The target was an NlpC/P60 family protein from Flavobacterium.

Target sequence: MKNLVVLLFLTLLFTACKSTSPVVSSKKEKVSHSENRKTERIAEQLIDVATKNVGIKYKYGGTTKTGFDCSGLMYAVFNSENITIPRSSLEQSKLGTVINQKKEKVRKGDLIFFKTDNSKKINHVGIIIEVNDDDIIFIHSSTSKGVIISSTKQSYYKNTFAQINRIL

Starting binder sequence: SDERFQDMLAFVKGEFRADLKDGYSLEERQAEFLNIAEDMKPDLTPAQYEEFLAAIREVAAEQ

Here is the predicted structure of the unmutated complex.
Amino acid sequence: MKNLVVLLFLTLLFTACKSTSPVVSSKKEKVSHSENRKTERIAEQLIDVATKNVGIKYKYGGTTKTGFDCSGLMYAVFNSENITIPRSSLEQSKLGTVINQKKEKVRKGDLIFFKTDNSKKINHVGIIIEVNDDDIIFIHSSTSKGVIISSTKQSYYKNTFAQINRIL
Amino acid sequence: SDERFQDMLAFVKGEFRADLKDGYSLEERQAEFLNIAEDMKPDLTPAQYEEFLAAIREVAAEQ
């Protein structure tokens, strides 16, 4: 009982002194950092795999180096890390958590989804490799250009953007 | 499935329209998309191949 009261007073003192979080907060932060490092490592592995496929042609139904469609690239990239995801971009968009950018930062390894040609549903997907203040850089399989790196600064992707999901 | 094929066609039309908005040549881009359709032909049903060609013509006719 005295130790609990002392911890509460120490927390208030840290707040009053503009001191950083108490030891309890540091422990929670350390556990969060450990989990974040693990998911960051998996994300870097996924990005490495995706990057090695840049320049490969688009192929309808493709999931191998002979060619990829958009969701087929994601399917193959995740499968290379023993993670099974649905085959279609629409079903992939239902995985994990949709990121609210007003509350949480987008990060490497998140999936970015699009609704192209005035579609009412998601029909295109990529994997995020870099996040800047005003754009997102991603790898995807484009029908005309194959596996390429693109940016949300491009008006086409800015105007067709639908959502971002965290799978990891 | 037919839904995944329709998603691909929607993206094709979007890419073609975007290239034309960016000032690329209609003739050159149409030829490129026709070559892409030909390369995909072994992976498509005959009906899907014809739908692909129709999608390319649809965008070209909008000009």
């Amino acid at each position: 009982m005295k130790n609990l009261v002392v911890l509460l007073f120490l927390t208030l003192l840290f707040t009053a002194c503009k001191s950083t979080s108490p030891v309890v907060s540091s422990k929670k932060e350390k556990v969060s950092h450990s989990e974040n490092r693990k998911t960051e490592r998996i994300a870097e592995q996924l990005i490495d795999v995706a990057t090695k496929n840049v320049g490969i042609k688009y192929k309808y139904g493709g999931t191998t180096k002979t060619g990829f469609d958009c969701s087929g690239l994601m399917y193959a990239v995740f499968n290379s890390e023993n993670i099974t995801i649905p085959r279609s971009s629409l079903e992939q968009s239902k995985l994990g958590t949709v990121i609210n950018q007003k509350k949480e930062k987008v990060r490497k390894g998140d999936l970015i989804f699009f609704k192209t040609d005035n579609s009412k549903k998601i029909n295109h997907v990529g994997i995020i490799i870099e996040v800047n203040d005003d754009d997102i850089i991603f790898i995807h399989s484009s029908t005309s250009k194959g596996v390429i790196i693109s940016s949300t600064k491009q008006s086409y992707y800015k105007n067709t953007f639908a959502q971002i999901n965290r799978i990891l | 499935s037919d839904e995944r094929f329709q998603d691909m066609l929607a993206f094709v039309k979007g890419e073609f329209r975007a290239d034309l908005k960016d000032g690329y040549s209609l003739e050159e881009r149409q030829a490129e998309f026709l070559n892409i359709a030909e390369d995909m032909k072994p992976d498509l049903t005959p009906a899907q191949y014809e739908e692909f060609l129709a999608a390319i013509r649809e965008v070209a006719a909008e000009q």

All structures and binding effects here, however plausible, were computed rather than measured.

The first trial made Met40Gln in the binder's second helix, where the methionine lay against target Tyr58. The edit was expected to leave binding about as it was, so the starting design remained the running best. The glutamine still touched Tyr58 and hydrogen-bonded to the target backbone at Tyr58 and Tyr60. These polar contacts may have just offset the loss of a hydrophobic side chain.

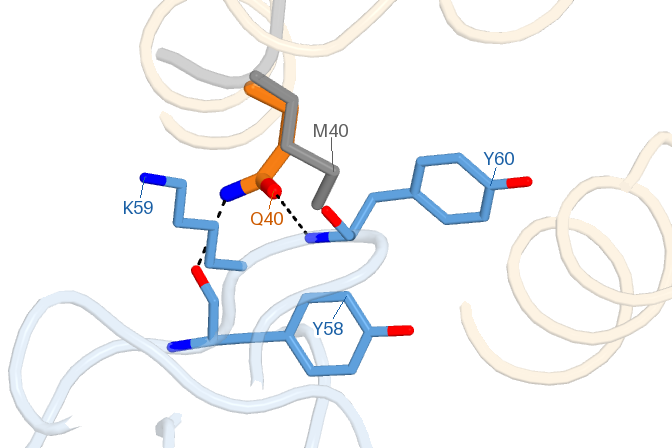
Met40Gln, with the old side chain in gray, the new one in orange and target Tyr58, Lys59 and Tyr60 in blue. Dashes in these pictures mark polar contacts in a single prediction; some don't hold up in repeat predictions, and the text doesn't count them.

Ala10Gly removed a methyl group in the binder's first helix that only grazed target Thr116, Asp117 and Asn123. Its predicted effect was to leave binding much the same, and it was not kept. Glycine grazed the same three residues, suggesting that the methyl contributed little.

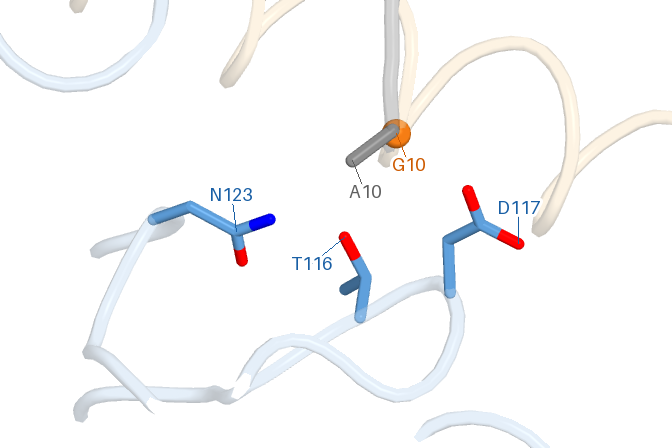
Ala10Gly beside target Thr116, Asp117 and Asn123.

Ile56Val shortened a side chain in the binder's third helix that had no lasting contact with the target. The variant was predicted to keep roughly the affinity of the running best and was set aside. Valine made no lasting contact either, as suited a conservative change away from the interface.

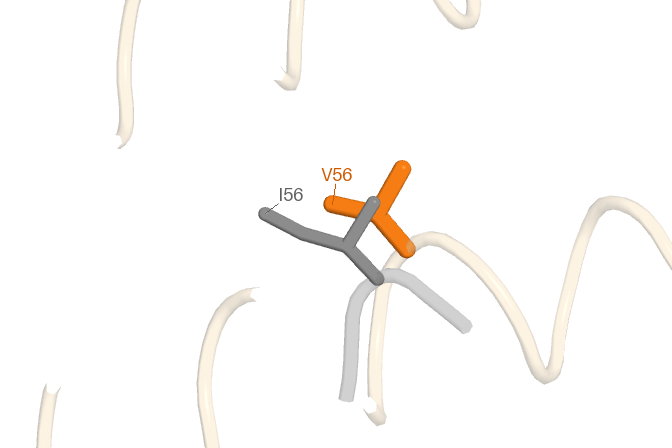
Ile56Val, with no target residue near enough to be drawn.

Phe5Leu changed a first-helix residue that rested on target Tyr60 and made a backbone hydrogen bond to it. In the prediction, the variant associated with the target more readily than the running best, and it took over that role. Leucine kept both interactions, while binder Arg4 gained contact with target Gly61 and binder Met40 with target Tyr60. The smaller aliphatic side chain may have let its neighbors settle closer to this target loop.

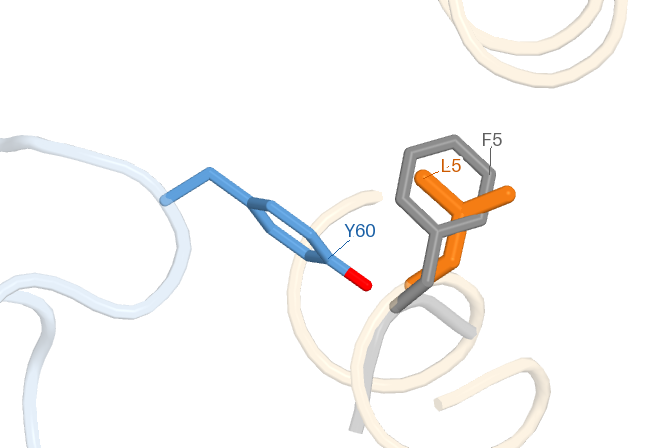
Phe5Leu beside target Tyr60.

With Leu5 carried forward in the binder, Ala18Lys replaced a first-helix alanine that sat against target Tyr156. The edit was expected to weaken binding and was dropped. Lysine still touched Tyr156 but brought its positive charge near target Lys145, and binder Phe11 lost contact with target Tyr156 and Tyr157. Charge repulsion and added bulk were both plausible causes.

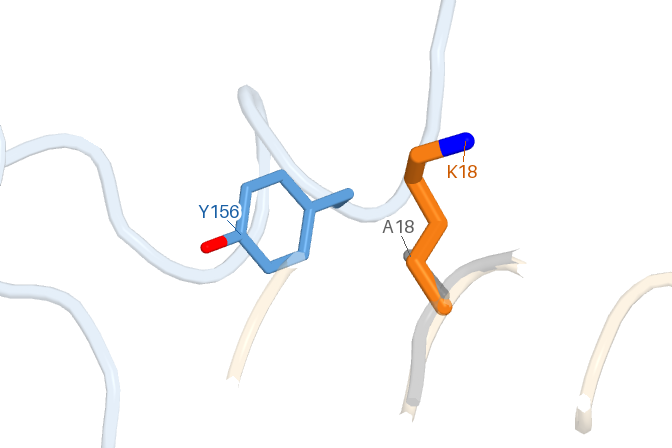
Ala18Lys beside target Tyr156.

Met40Asp returned to the binder methionine that now lay against both Tyr58 and Tyr60 of the target. Its computed effect was to weaken binding greatly, and methionine stayed. The complex could not be modelled reliably, so there were no new contacts to inspect. Since neutral glutamine had been tolerated, the likely problem was a short, charged side chain beside the aromatic rings, more than polarity itself.

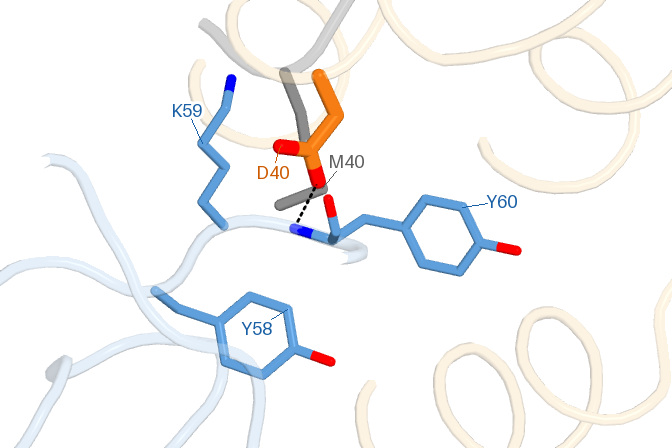
Met40Asp with target Tyr58, Lys59 and Tyr60.

Met40Gln was then tried in the binder carrying Leu5, replacing the methionine's contacts with those two target tyrosines. The variant was predicted to hold about the affinity of the running best and was not adopted. Glutamine again touched target Tyr58 and hydrogen-bonded to the backbone of Tyr58 and Tyr60, apparently another even exchange of packing for polar bonds.

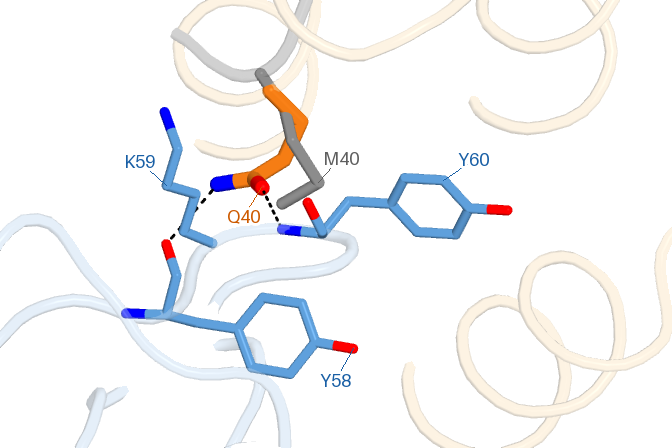
Met40Gln with target Tyr58, Lys59 and Tyr60.

Phe33Gln removed a ring in the binder's second helix that leaned on target Ser144. The modelled variant associated about as readily as the running best, which stayed unchanged. Glutamine hardly reached Ser144. Binder Glu15 lost its packing and backbone hydrogen bond with target Thr143, while binder Phe11 and Glu15 gained backbone hydrogen bonds to target Tyr156. The gains and losses may have cancelled.

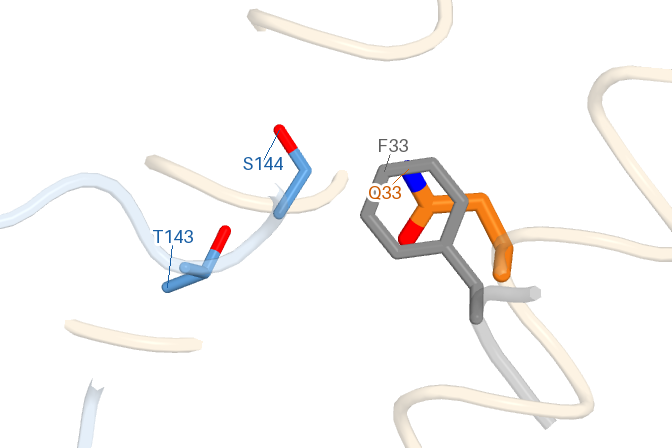
Phe33Gln beside target Thr143 and Ser144.

Asp7Phe replaced a first-helix aspartate that formed a salt bridge with target Lys121 and touched target Asn123. The edit was expected to weaken binding severely and was discarded. No dependable bound arrangement emerged. A large hydrophobic ring probably suited this polar patch poorly, though the cost of its bulk could not be separated from that of the lost charge.

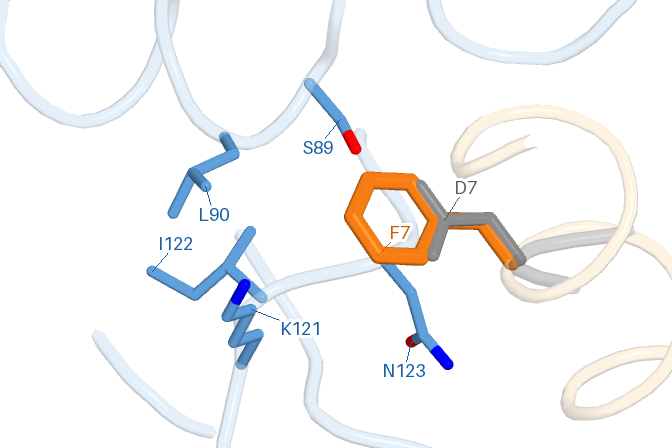
Asp7Phe among target Ser89, Leu90, Lys121, Ile122 and Asn123.

Arg17Glu reversed the charge of a first-helix residue that made a salt bridge with target Asp117. Its predicted effect was to weaken binding, so arginine was retained. Glutamate found no stable partner, and binder Lys13 also lost its packing and salt bridge with Asp117. The binder's two basic residues seemed to hold this acidic loop residue jointly, so that reversing one disturbed both.

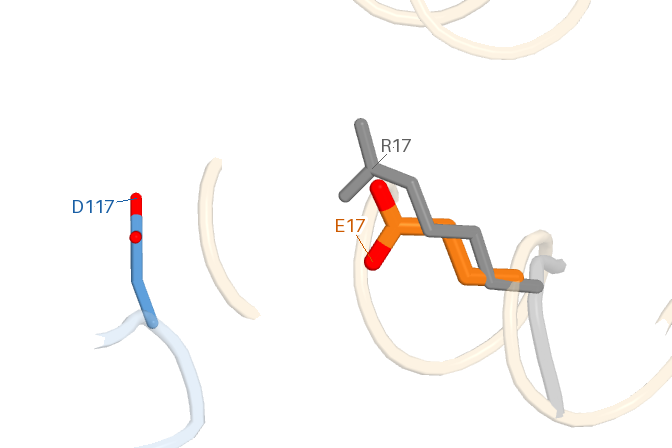
Arg17Glu with target Asp117.

Phe11Gln changed a first-helix residue in the middle of the interface, whose ring touched target Thr116, His124, Ser142, Thr143, Tyr156 and Tyr157. The variant was predicted to gain a great deal of affinity and became the running best. Glutamine lay against only His124 and Thr143 of the target, but it hydrogen-bonded to His124 and to the backbone of target Asn123. Its amide probably satisfied polar groups that the ring had merely covered, which would explain why narrower contact served better.

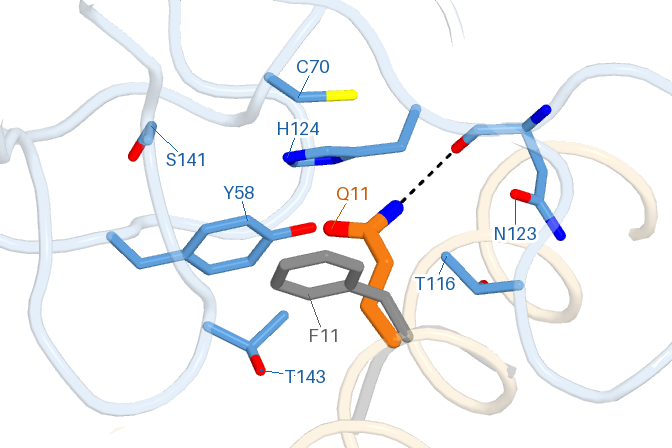
Phe11Gln among target Tyr58, Cys70, Thr116, Asn123, His124, Ser141 and Thr143.

In the binder now carrying Leu5 and Gln11, Phe33Tyr added a hydroxyl to the ring resting on target Ser144. The variant was computed to associate about as readily as the running best and was not kept. Tyrosine rested on the same serine and made no new hydrogen bond to the target, so the hydroxyl seemed to add little.

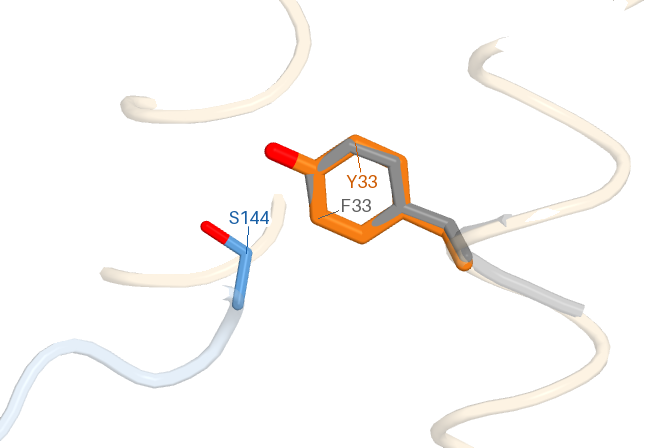
Phe33Tyr beside target Ser144.

Gln48Ile altered a third-helix residue that just brushed target Tyr60. The edit was expected to leave binding essentially as it was, and glutamine stayed. Isoleucine made fuller contact with Tyr60, but binder Met40 lost its own contact with that ring. One hydrophobic contact had apparently been traded for another.

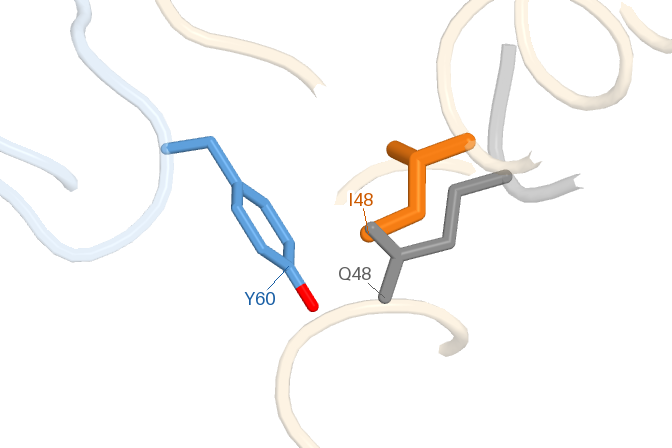
Gln48Ile beside target Tyr60.

Ala10Arg put a long, basic side chain in place of the first-helix alanine, which by now sat against target Asp117. Its computed effect was to leave binding about level, and it was not carried forward. Arginine formed a salt bridge with Asp117, hydrogen-bonded to its backbone and reached target Ser119, while binder Glu15 gained contact with target Tyr156. These added contacts did not explain the flat result, though binder Lys13 and Arg17 already paired with Asp117 and a third positive charge may have been redundant.

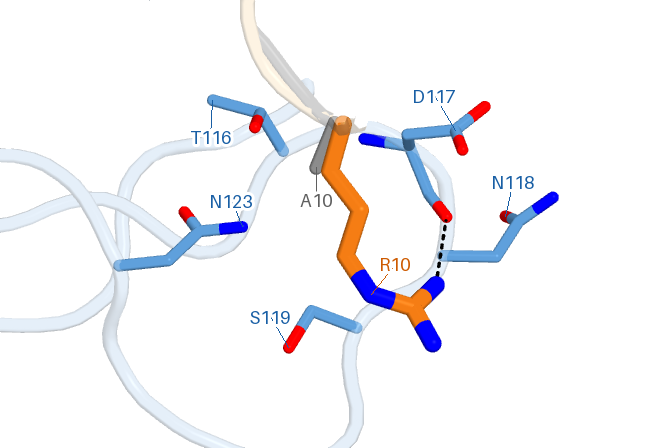
Ala10Arg with target Thr116, Asp117, Asn118, Ser119 and Asn123.

Glu15Asn shortened and neutralized a first-helix glutamate that hydrogen-bonded to target Ser142, Thr143 and Ser144, including the backbone of the latter two, and lay against Ser142 and Thr143. The variant was predicted to lose much of its affinity and was dropped. It could not be placed on the target with confidence. Asparagine probably lacked both the reach and the charge to sustain that network.

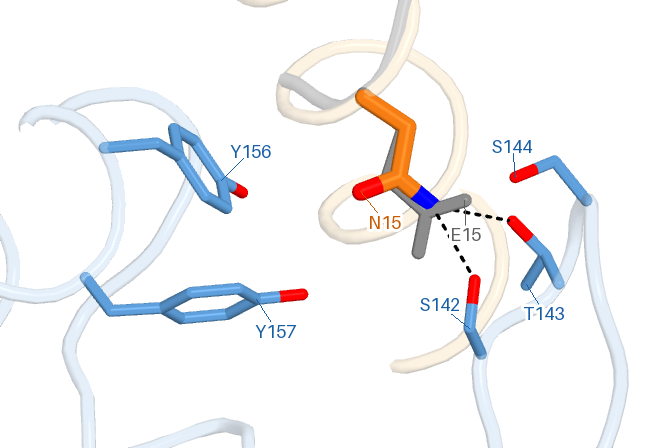
Glu15Asn with target Ser142, Thr143, Ser144, Tyr156 and Tyr157.

Glu15Gln kept the length of the side chain bonded to target Ser142, Thr143 and Ser144 but removed its charge. As modelled, the variant associated less readily than the running best and was not adopted. Glutamine lost those hydrogen bonds and lay against target Tyr156 instead, and binder Ala10 lost contact with target Asp117. Salt bridges from binder Asp7 and Asp43 to target Lys121 and Lys59, respectively, and a backbone hydrogen bond between binder Gln11 and target Thr116 appeared but did not compensate. The site seemed to need a carboxylate, with both oxygens able to accept hydrogen bonds.

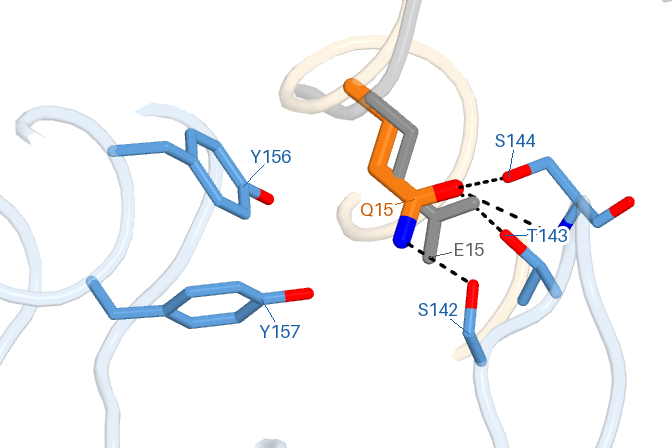
Glu15Gln with target Ser142, Thr143, Ser144, Tyr156 and Tyr157.

Glu15Trp exchanged the same glutamate, with its hydrogen bonds to target Ser142 through Ser144, for a large aromatic residue. The edit was expected to weaken binding sharply, and glutamate was retained. No trustworthy model of the complex resulted. The indole presumably could not replace the carboxylate as an acceptor and may also have crowded the site.

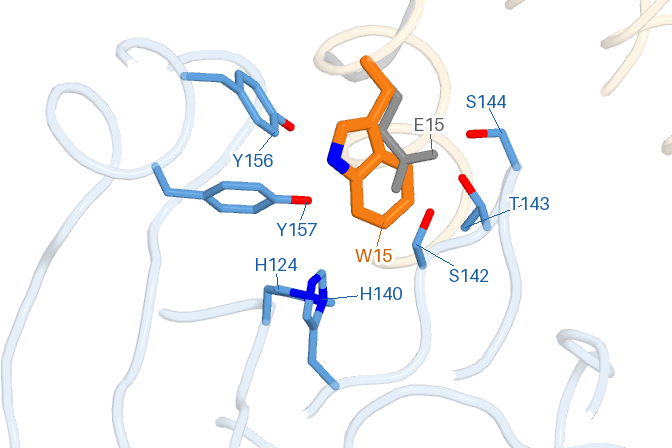
Glu15Trp laid onto the earlier design's pose, with target His124, His140, Ser142, Thr143, Ser144, Tyr156 and Tyr157.

The best design overall was Phe5Leu/Phe11Gln, which had a confidently modelled interface and was predicted to bind far better than the starting design.

Final binder sequence: SDERLQDMLAQVKGEFRADLKDGYSLEERQAEFLNIAEDMKPDLTPAQYEEFLAAIREVAAEQ

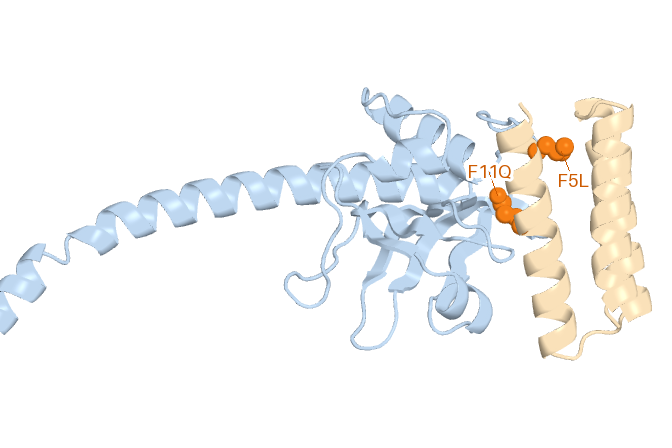
The final complex, with the target in pale blue, the binder in pale orange and the Phe5Leu/Phe11Gln side chains as orange spheres.

Taken together, the predictions favored a binder whose first helix met the target's polar center with matching hydrogen bonds. At binder position 11, that meant glutamine over phenylalanine, engaging target His124 and the Asn123 backbone. At position 15 it meant glutamate, whose length and charge both seemed to matter against target Ser142, Thr143 and Ser144. Beside this center, they favored arginine at binder position 17, which shared target Asp117 with binder Lys13, and aspartate over phenylalanine at position 7.

Around target Tyr58 and Tyr60, the predictions favored leucine over phenylalanine at binder position 5 and a long, uncharged side chain, methionine or glutamine, at position 40. Binder Met8 also lay against both rings but was never varied. Binder positions 10, 33, 48 and 56 tolerated the edits tried without benefit, even where contacts were added. The changes to avoid in the binder, by these predictions, were lysine at position 18 near target Lys145, glutamate at 17, aspartate at 40, a bulky ring at 7 and any loss of the carboxylate at 15.